# Mutating a minibinder against a Thermoprotei nucleotidyltransferase domain

The target is a nucleotidyltransferase domain-containing protein from Thermoprotei.

Target sequence: MSTSRGIYRLKELNPSLDVGELSVLLGSLSSGALSITVYGSAARGKYVRGLSDVDVLVVTAGEPPCRARTFGLSLGDVNVVYMSREEFCGALTLGNQIALEAVSAGVVVFGEDPKNLCGNPPEQEKSPPVGLTPTTCGRH

Starting binder: PEEYRKALAEFKEEFKKDPAKNPEFFWFYMAALEEAGEKVMSEEERKKEIKEALKLLREYAEKTGEEIEIPEFLKEAN

Here is the predicted structure of the unmutated complex.
Amino acid sequence: MSTSRGIYRLKELNPSLDVGELSVLLGSLSSGALSITVYGSAARGKYVRGLSDVDVLVVTAGEPPCRARTFGLSLGDVNVVYMSREEFCGALTLGNQIALEAVSAGVVVFGEDPKNLCGNPPEQEKSPPVGLTPTTCGRH
Amino acid sequence: PEEYRKALAEFKEEFKKDPAKNPEFFWFYMAALEEAGEKVMSEEERKKEIKEALKLLREYAEKTGEEIEIPEFLKEAN
Repeated sequence: MSTSRGIYRLKELNPSLDVGELSVLLGSLSSGALSITVYGSAARGKYVRGLSDVDVLVVTAGEPPCRARTFGLSLGDVNVVYMSREEFCGALTLGNQIALEAVSAGVVVFGEDPKNLCGNPPEQEKSPPVGLTPTTCGRH
Repeated sequence: PEEYRKALAEFKEEFKKDPAKNPEFFWFYMAALEEAGEKVMSEEERKKEIKEALKLLREYAEKTGEEIEIPEFLKEAN
């Protein structure tokens, strides 16, 4: 619902973070995304320019383009992890740390709050593809 | 800088498609515009984009019924 201003929340938490540069990248990730959530040090307000990465979870409506990508920006590396909705919900059930952190402390910057992606179990009856070997995209 | 300008244009286009469903593109546009420096756009270009940003903000508020405070950097457009 009120996730439309999450990018400014990141700026409040981390005044040194170039949220304009980040927004450009996030916009490019938004096609097919149900949710884009920043987790990790940036979500906790502990981003340090020159030292910290920015960690991003993209939950996709369909099959993701890959499992992970890293983008080298002026603000630092942006580490993107992709999960389909089914993979995300399975990961959350199994206690995956990325999924747990995204739900508990993540800053939602696009789309739905990830807490709401699995709150209605009747939406889909799919086995999550847990145990799949991740395919990493090249560094961008 | 061309990627930045392209992103700004794309954010505006995506927002205009469905402002109530895609408010994030407006906020991406706002964040990108706020952080844009002289390397990305001239002061004249920035003033023009600020005026368009205010227009888009009003359209968003009218369509959603949401009250939105004008960000400080947009107040500089006058």

All structures and mutation effects described here come from computational prediction, not from measurement.

## Along the binder's second helix

Q: The first step pairs P23Q with A32L, both in the binder's second helix. How does it compare with the starting design?

A: It is predicted to bind far better and becomes the incumbent, the best design so far. Gln23 keeps proline's contact with target Ser4 and adds a hydrogen bond to it. Where Ala32 only grazed target Gly20, the larger Leu32 rests against Gly20 and Val24. Either mutation could account for the gain.

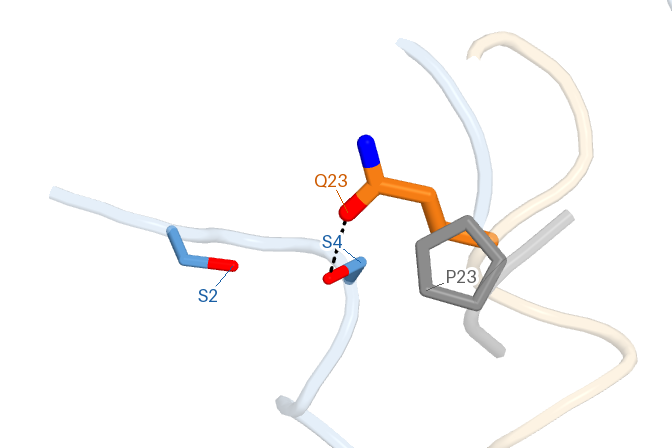
P23Q beside target Ser2 and Ser4, with the old side chain in gray, the new one in orange and target residues in blue. Only one of the repeated predictions is pictured each time, with dashes for its possible hydrogen bonds; only those that persist from model to model count as bonds in the text.

Q: What happens with L32D, together with E66D in a binder loop?

A: Predicted affinity is far lower, and the model finds no reliable placement for the binder. Leu32 covered target Gly20 and Val24, a nonpolar patch ill suited to a charge, while Glu66 only brushed target Ser2. That makes Asp32 the likelier cause, though it is not tested alone.

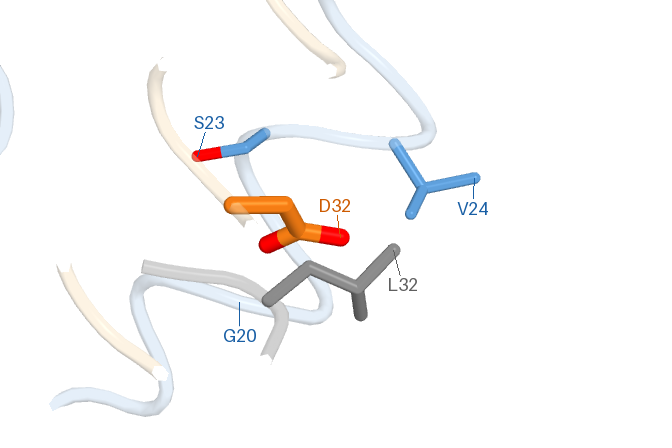
L32D with target Gly20, Ser23 and Val24.

Q: E35K reverses a charge on the second helix. What follows?

A: The design is expected to be a far weaker binder. Glu35 formed a salt bridge with target Lys11 and lay against Val19 and Gly20, whereas Lys35 keeps only Gly20. Pairing with Lys11 apparently matters more than escaping the like charge of nearby target Asp18.

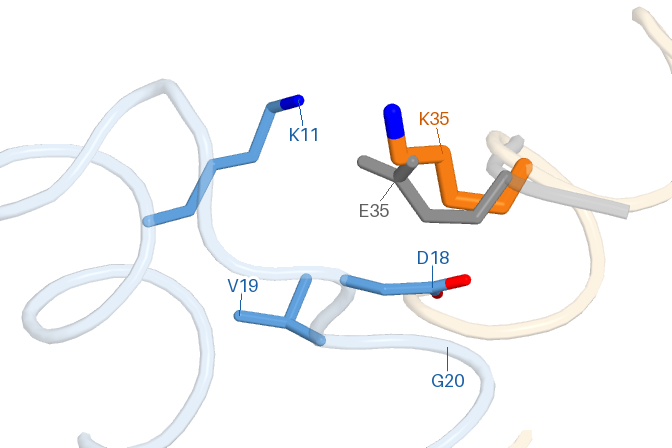
E35K with target Lys11, Asp18, Val19 and Gly20.

## The first two helices

Q: How does E10R in the first helix fare alongside E24G in the second?

A: The pair ranks worse. Arg10 trades a contact with target Leu132 for a hydrogen bond to the backbone of Gly27. Glu24 touched target Ser4 and Phe110 and hydrogen-bonded to the Gly111 backbone, but glycine merely skims Val109 and Phe110. Losing that side chain plausibly hurts, although the two effects cannot be separated.

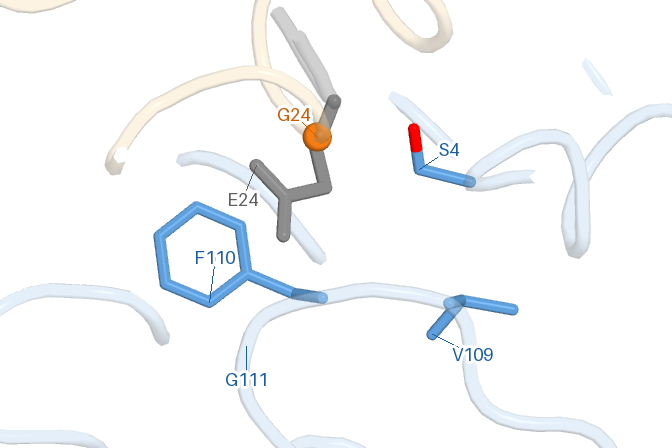
E24G with target Ser4, Val109, Phe110 and Gly111.

Q: What about Y4H and A31V, again one in each helix?

A: This design is less likely to bind, by the model. Tyr4 lightly touched target Glu21, and His4 makes no lasting contact. Val31 sits against target Ile7, Tyr8 and Val19 as alanine did, but loses the backbone hydrogen bond to Tyr8. Binder Gln23 also loses its bond to Ser4. Branched valine may crowd the site, but His4 could contribute too.

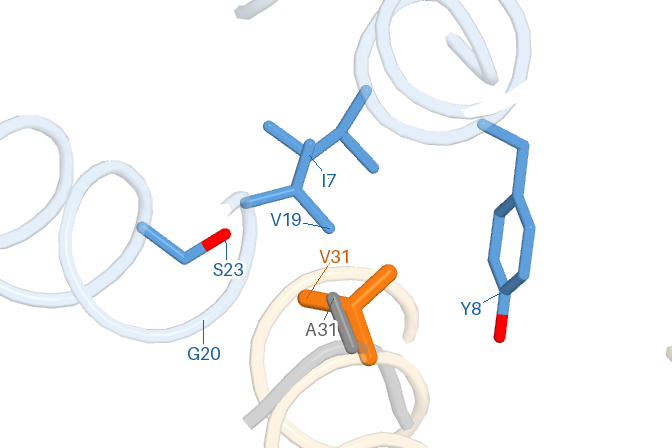
A31V with target Ile7, Tyr8, Val19, Gly20 and Ser23.

Q: F25Y adds a hydroxyl to a ring in the second helix. Does it matter?

A: Predicted affinity is about the same, so the incumbent stays. Tyr25 preserves the contact with target Phe110 and also meets Ser30, forming a hydrogen bond. That bond may only repay the cost of taking the hydroxyl away from water.

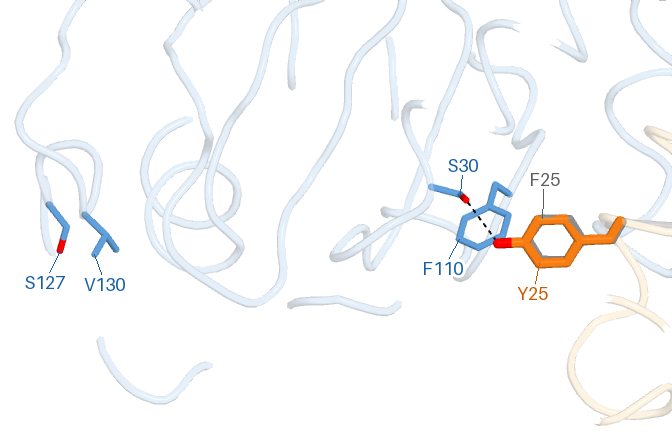
F25Y with target Ser30, Phe110, Ser127 and Val130.

## The binder's periphery

Q: What does Y60A do in the third helix?

A: It is predicted to bind worse. Tyr60 made only glancing contact with target Ser4, and Ala60 has no stable contact, while binder Phe73 newly meets target Tyr8. These shifts explain little; the ring may help support the binder's own fold.

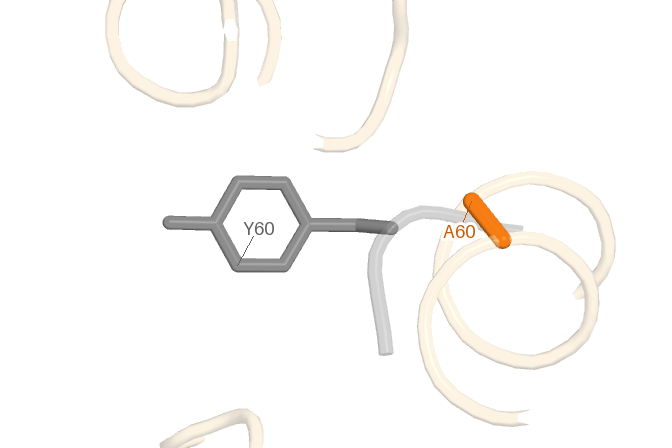
Y60A, with the old binder overlaid on the new pose and no target residue close enough to draw.

Q: And E3P, near the start of the first helix?

A: It ranks better and becomes the incumbent. Neither residue holds a contact with the target, so the interface offers no explanation. Proline often suits a helix's first turn and may steady this one.

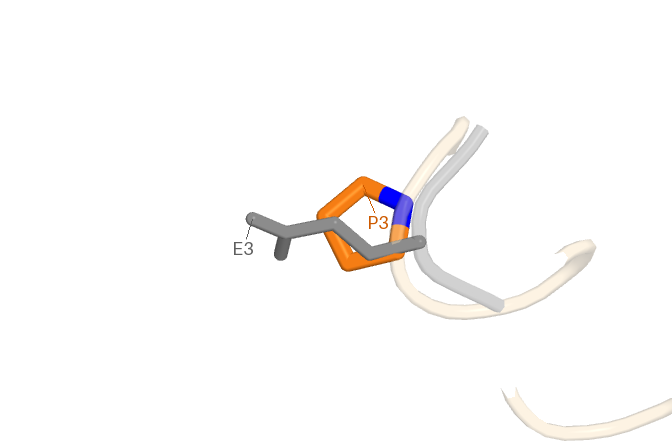
E3P, with no target residue close enough to draw.

Q: Does P1N, at the binder's tip, change anything?

A: The ranking is essentially unchanged, and Pro1 is kept. Neither proline nor asparagine engages the target here. Binder Tyr4 loses a contact with target Val24, at no evident cost.

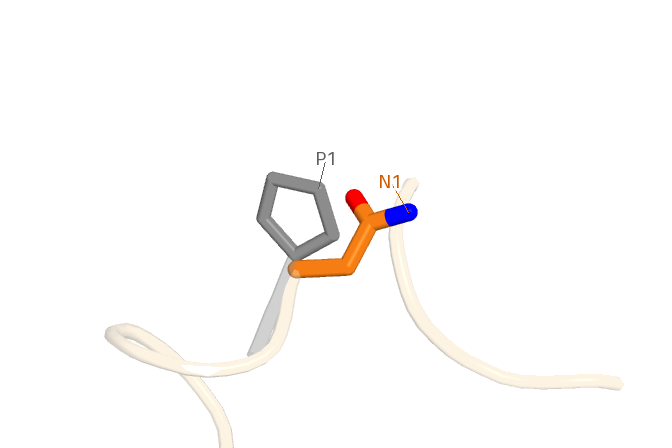
P1N, with the old binder overlaid on the new pose and no target residue close enough to draw.

## Hydrophobic positions in the second and third helices

Q: F28L exchanges one hydrophobic side chain for another. What is the result?

A: Predicted affinity is far lower. Phe28 spanned target Ile7, Ser23, Leu26, Gly27 and Phe110, while Leu28 reaches only Ser23 and Leu26. Binder Glu66 gains a salt bridge with target Arg5, but the Gln23 bond to Ser4 and the Ala31 contact with Val19 disappear. Leucine seems too small to fill the space of the ring.

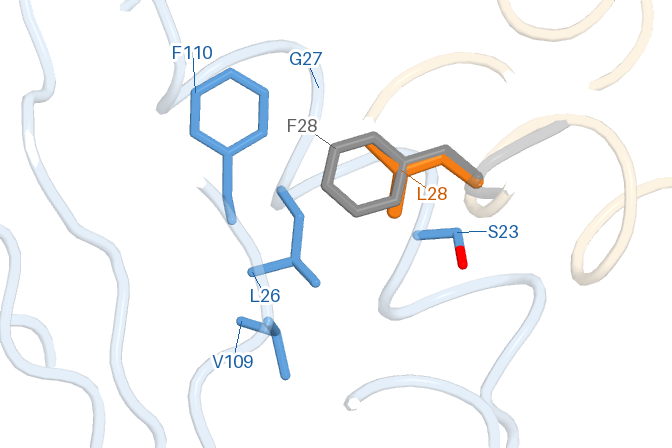
F28L with target Ser23, Leu26, Gly27, Val109 and Phe110, the old binder overlaid on the new pose.

Q: How does F25N compare with the incumbent?

A: It is far less likely to bind, by the model, which no longer settles on a convincing complex. Phe25 leaned on target Phe110. Since tyrosine is tolerated and small, polar asparagine is not, the ring is probably what counts.

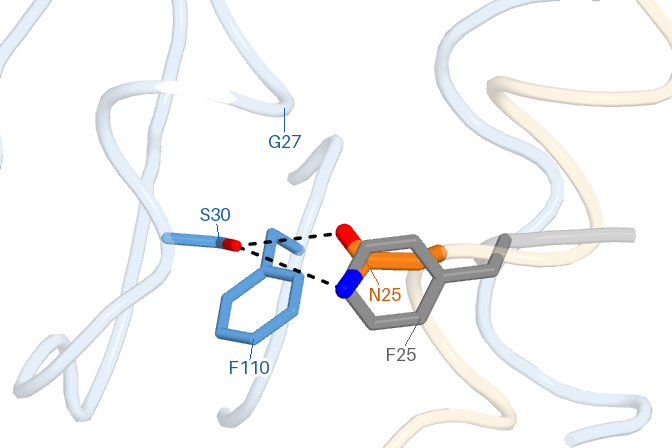
F25N with target Gly27, Ser30 and Phe110.

Q: What comes of I50L in the third helix?

A: The design is expected to be a stronger binder and takes over as the incumbent. Position 50 has no persistent target contact before or after, but binder Glu66 gains a salt bridge with target Arg5. Leucine favors helices more than isoleucine does and may act through the fold, though the link is uncertain.

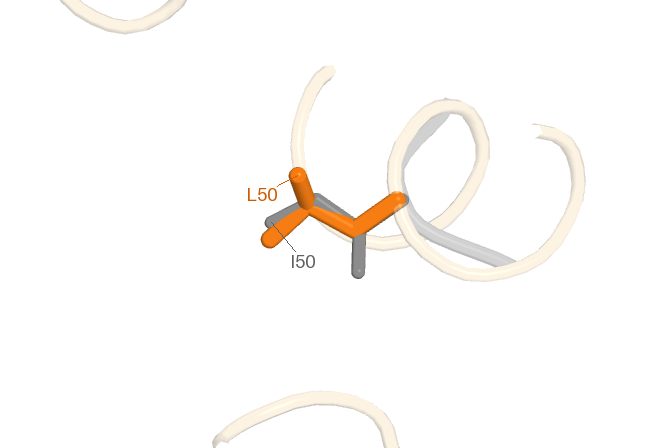
I50L, with no target residue close enough to draw.

## Facing the target's first helix and Phe110

Q: E24L replaces an acid with a hydrophobic side chain. How does it rank?

A: It ranks far worse. Leu24 still touches target Ser4 and Phe110, but its side chain cannot make glutamate's hydrogen bond to the Gly111 backbone. Binder Ala31 also loses contact with target Val19. Nonpolar contact alone appears insufficient here.

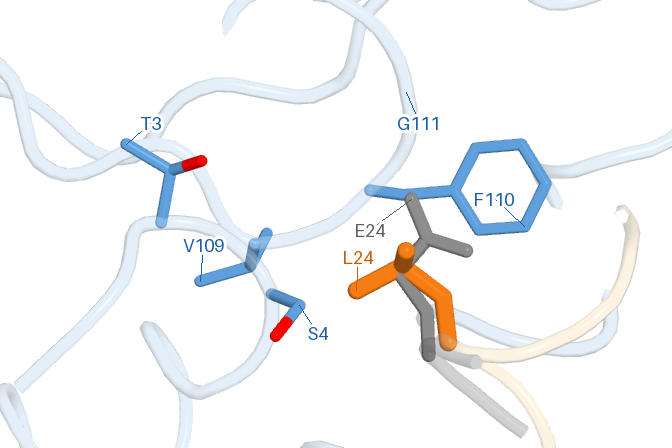
E24L with target Thr3, Ser4, Val109, Phe110 and Gly111.

Q: What is the effect of Q23H?

A: The binder is predicted to bind worse. His23 stays against target Ser4 without glutamine's hydrogen bond, and a new contact between binder Phe11 and target Val24 does not compensate. Flexible glutamine may aim its polar group better than a rigid ring can.

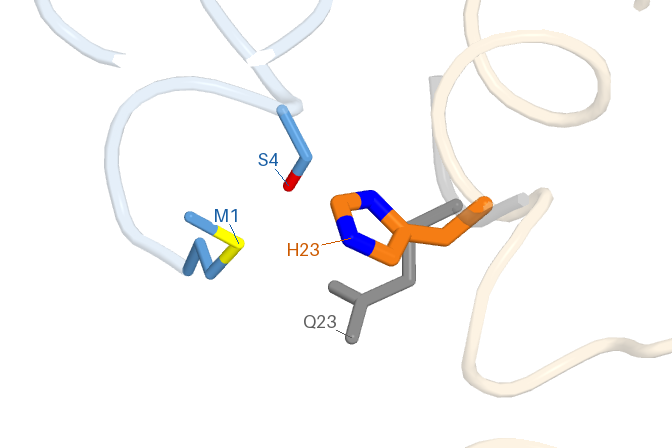
Q23H with target Met1 and Ser4.

Q: E24R puts a positive charge at position 24. What does the model make of it?

A: Predicted affinity is far lower. Arg24 retains the Ser4 and Phe110 contacts, adds Val109, and hydrogen-bonds to the backbones of target Thr3, Val108 and Gly111. Meanwhile, binder Glu66 loses its salt bridge with target Arg5. With leucine also disfavored, the site seems to want glutamate's particular charge or shape, beyond simply a hydrogen bond.

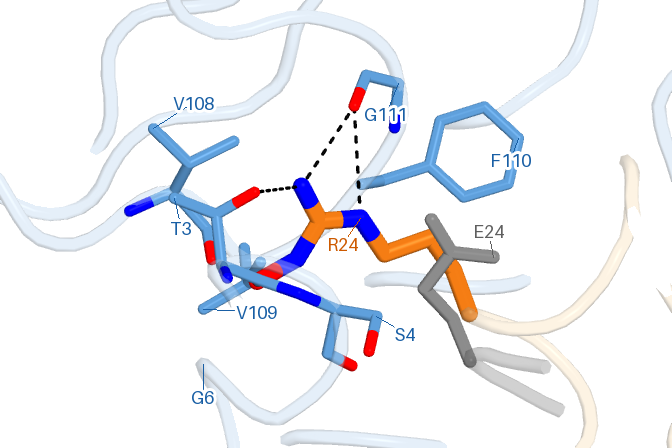
E24R with target Thr3, Ser4, Val108, Phe110 and Gly111.

Q: What does A31P do within the second helix?

A: It is expected to be a far weaker binder. Pro31 keeps target Ile7 and Tyr8 but loses Val19. The hydrogen bonds to Tyr8 from binder Glu34 and the backbones of residues 30 and 31 all vanish, and new contacts elsewhere do not offset this. Proline probably distorts the helix. Valine also lost the backbone bond at 31, consistent with a snug site suited to alanine.

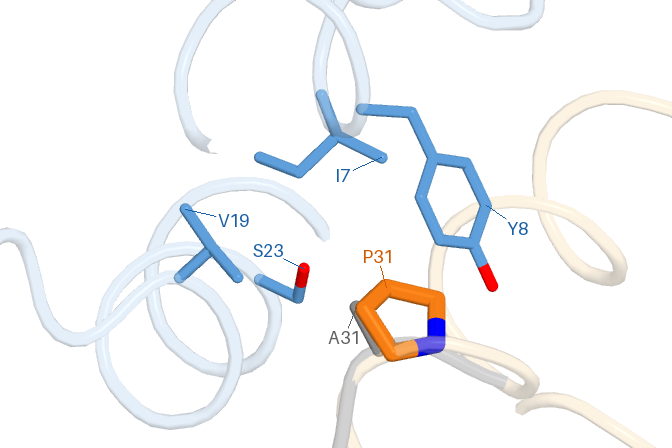
A31P with target Ile7, Tyr8, Val19 and Ser23.

## What the target wants

The best design carries E3P, P23Q, A32L and I50L. It is predicted to bind far better than the starting design, with a confidently modelled interface.

Final binder: PEPYRKALAEFKEEFKKDPAKNQEFFWFYMALLEEAGEKVMSEEERKKELKEALKLLREYAEKTGEEIEIPEFLKEAN

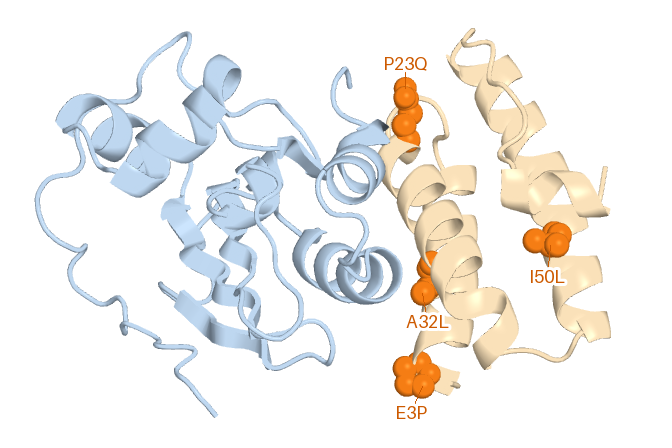
The final complex, with the target in pale blue, the binder in pale orange and the side chains that differ from the start as orange spheres.

The predictions favor an interface carried by the binder's second helix. They prefer phenylalanine at 28, reaching across target Ile7, Leu26 and Phe110, and an aromatic ring at 25 against Phe110. Alanine at 31 beside target Tyr8 and leucine at 32 over Gly20 and Val24 also appear suitable. The favored polar partners are Gln23 for target Ser4, Glu24 for the Gly111 backbone and Glu35 for Lys11. Binder Trp27, Met30 and Glu34 also meet Tyr8, but are untested.

Away from the main interface, the model prefers Pro3, Leu50 and Tyr60. It disfavors positive charges at 24 and 35, leucine at 24 or 28, histidine at 23, asparagine at 25, proline at 31 and probably an acid at 32.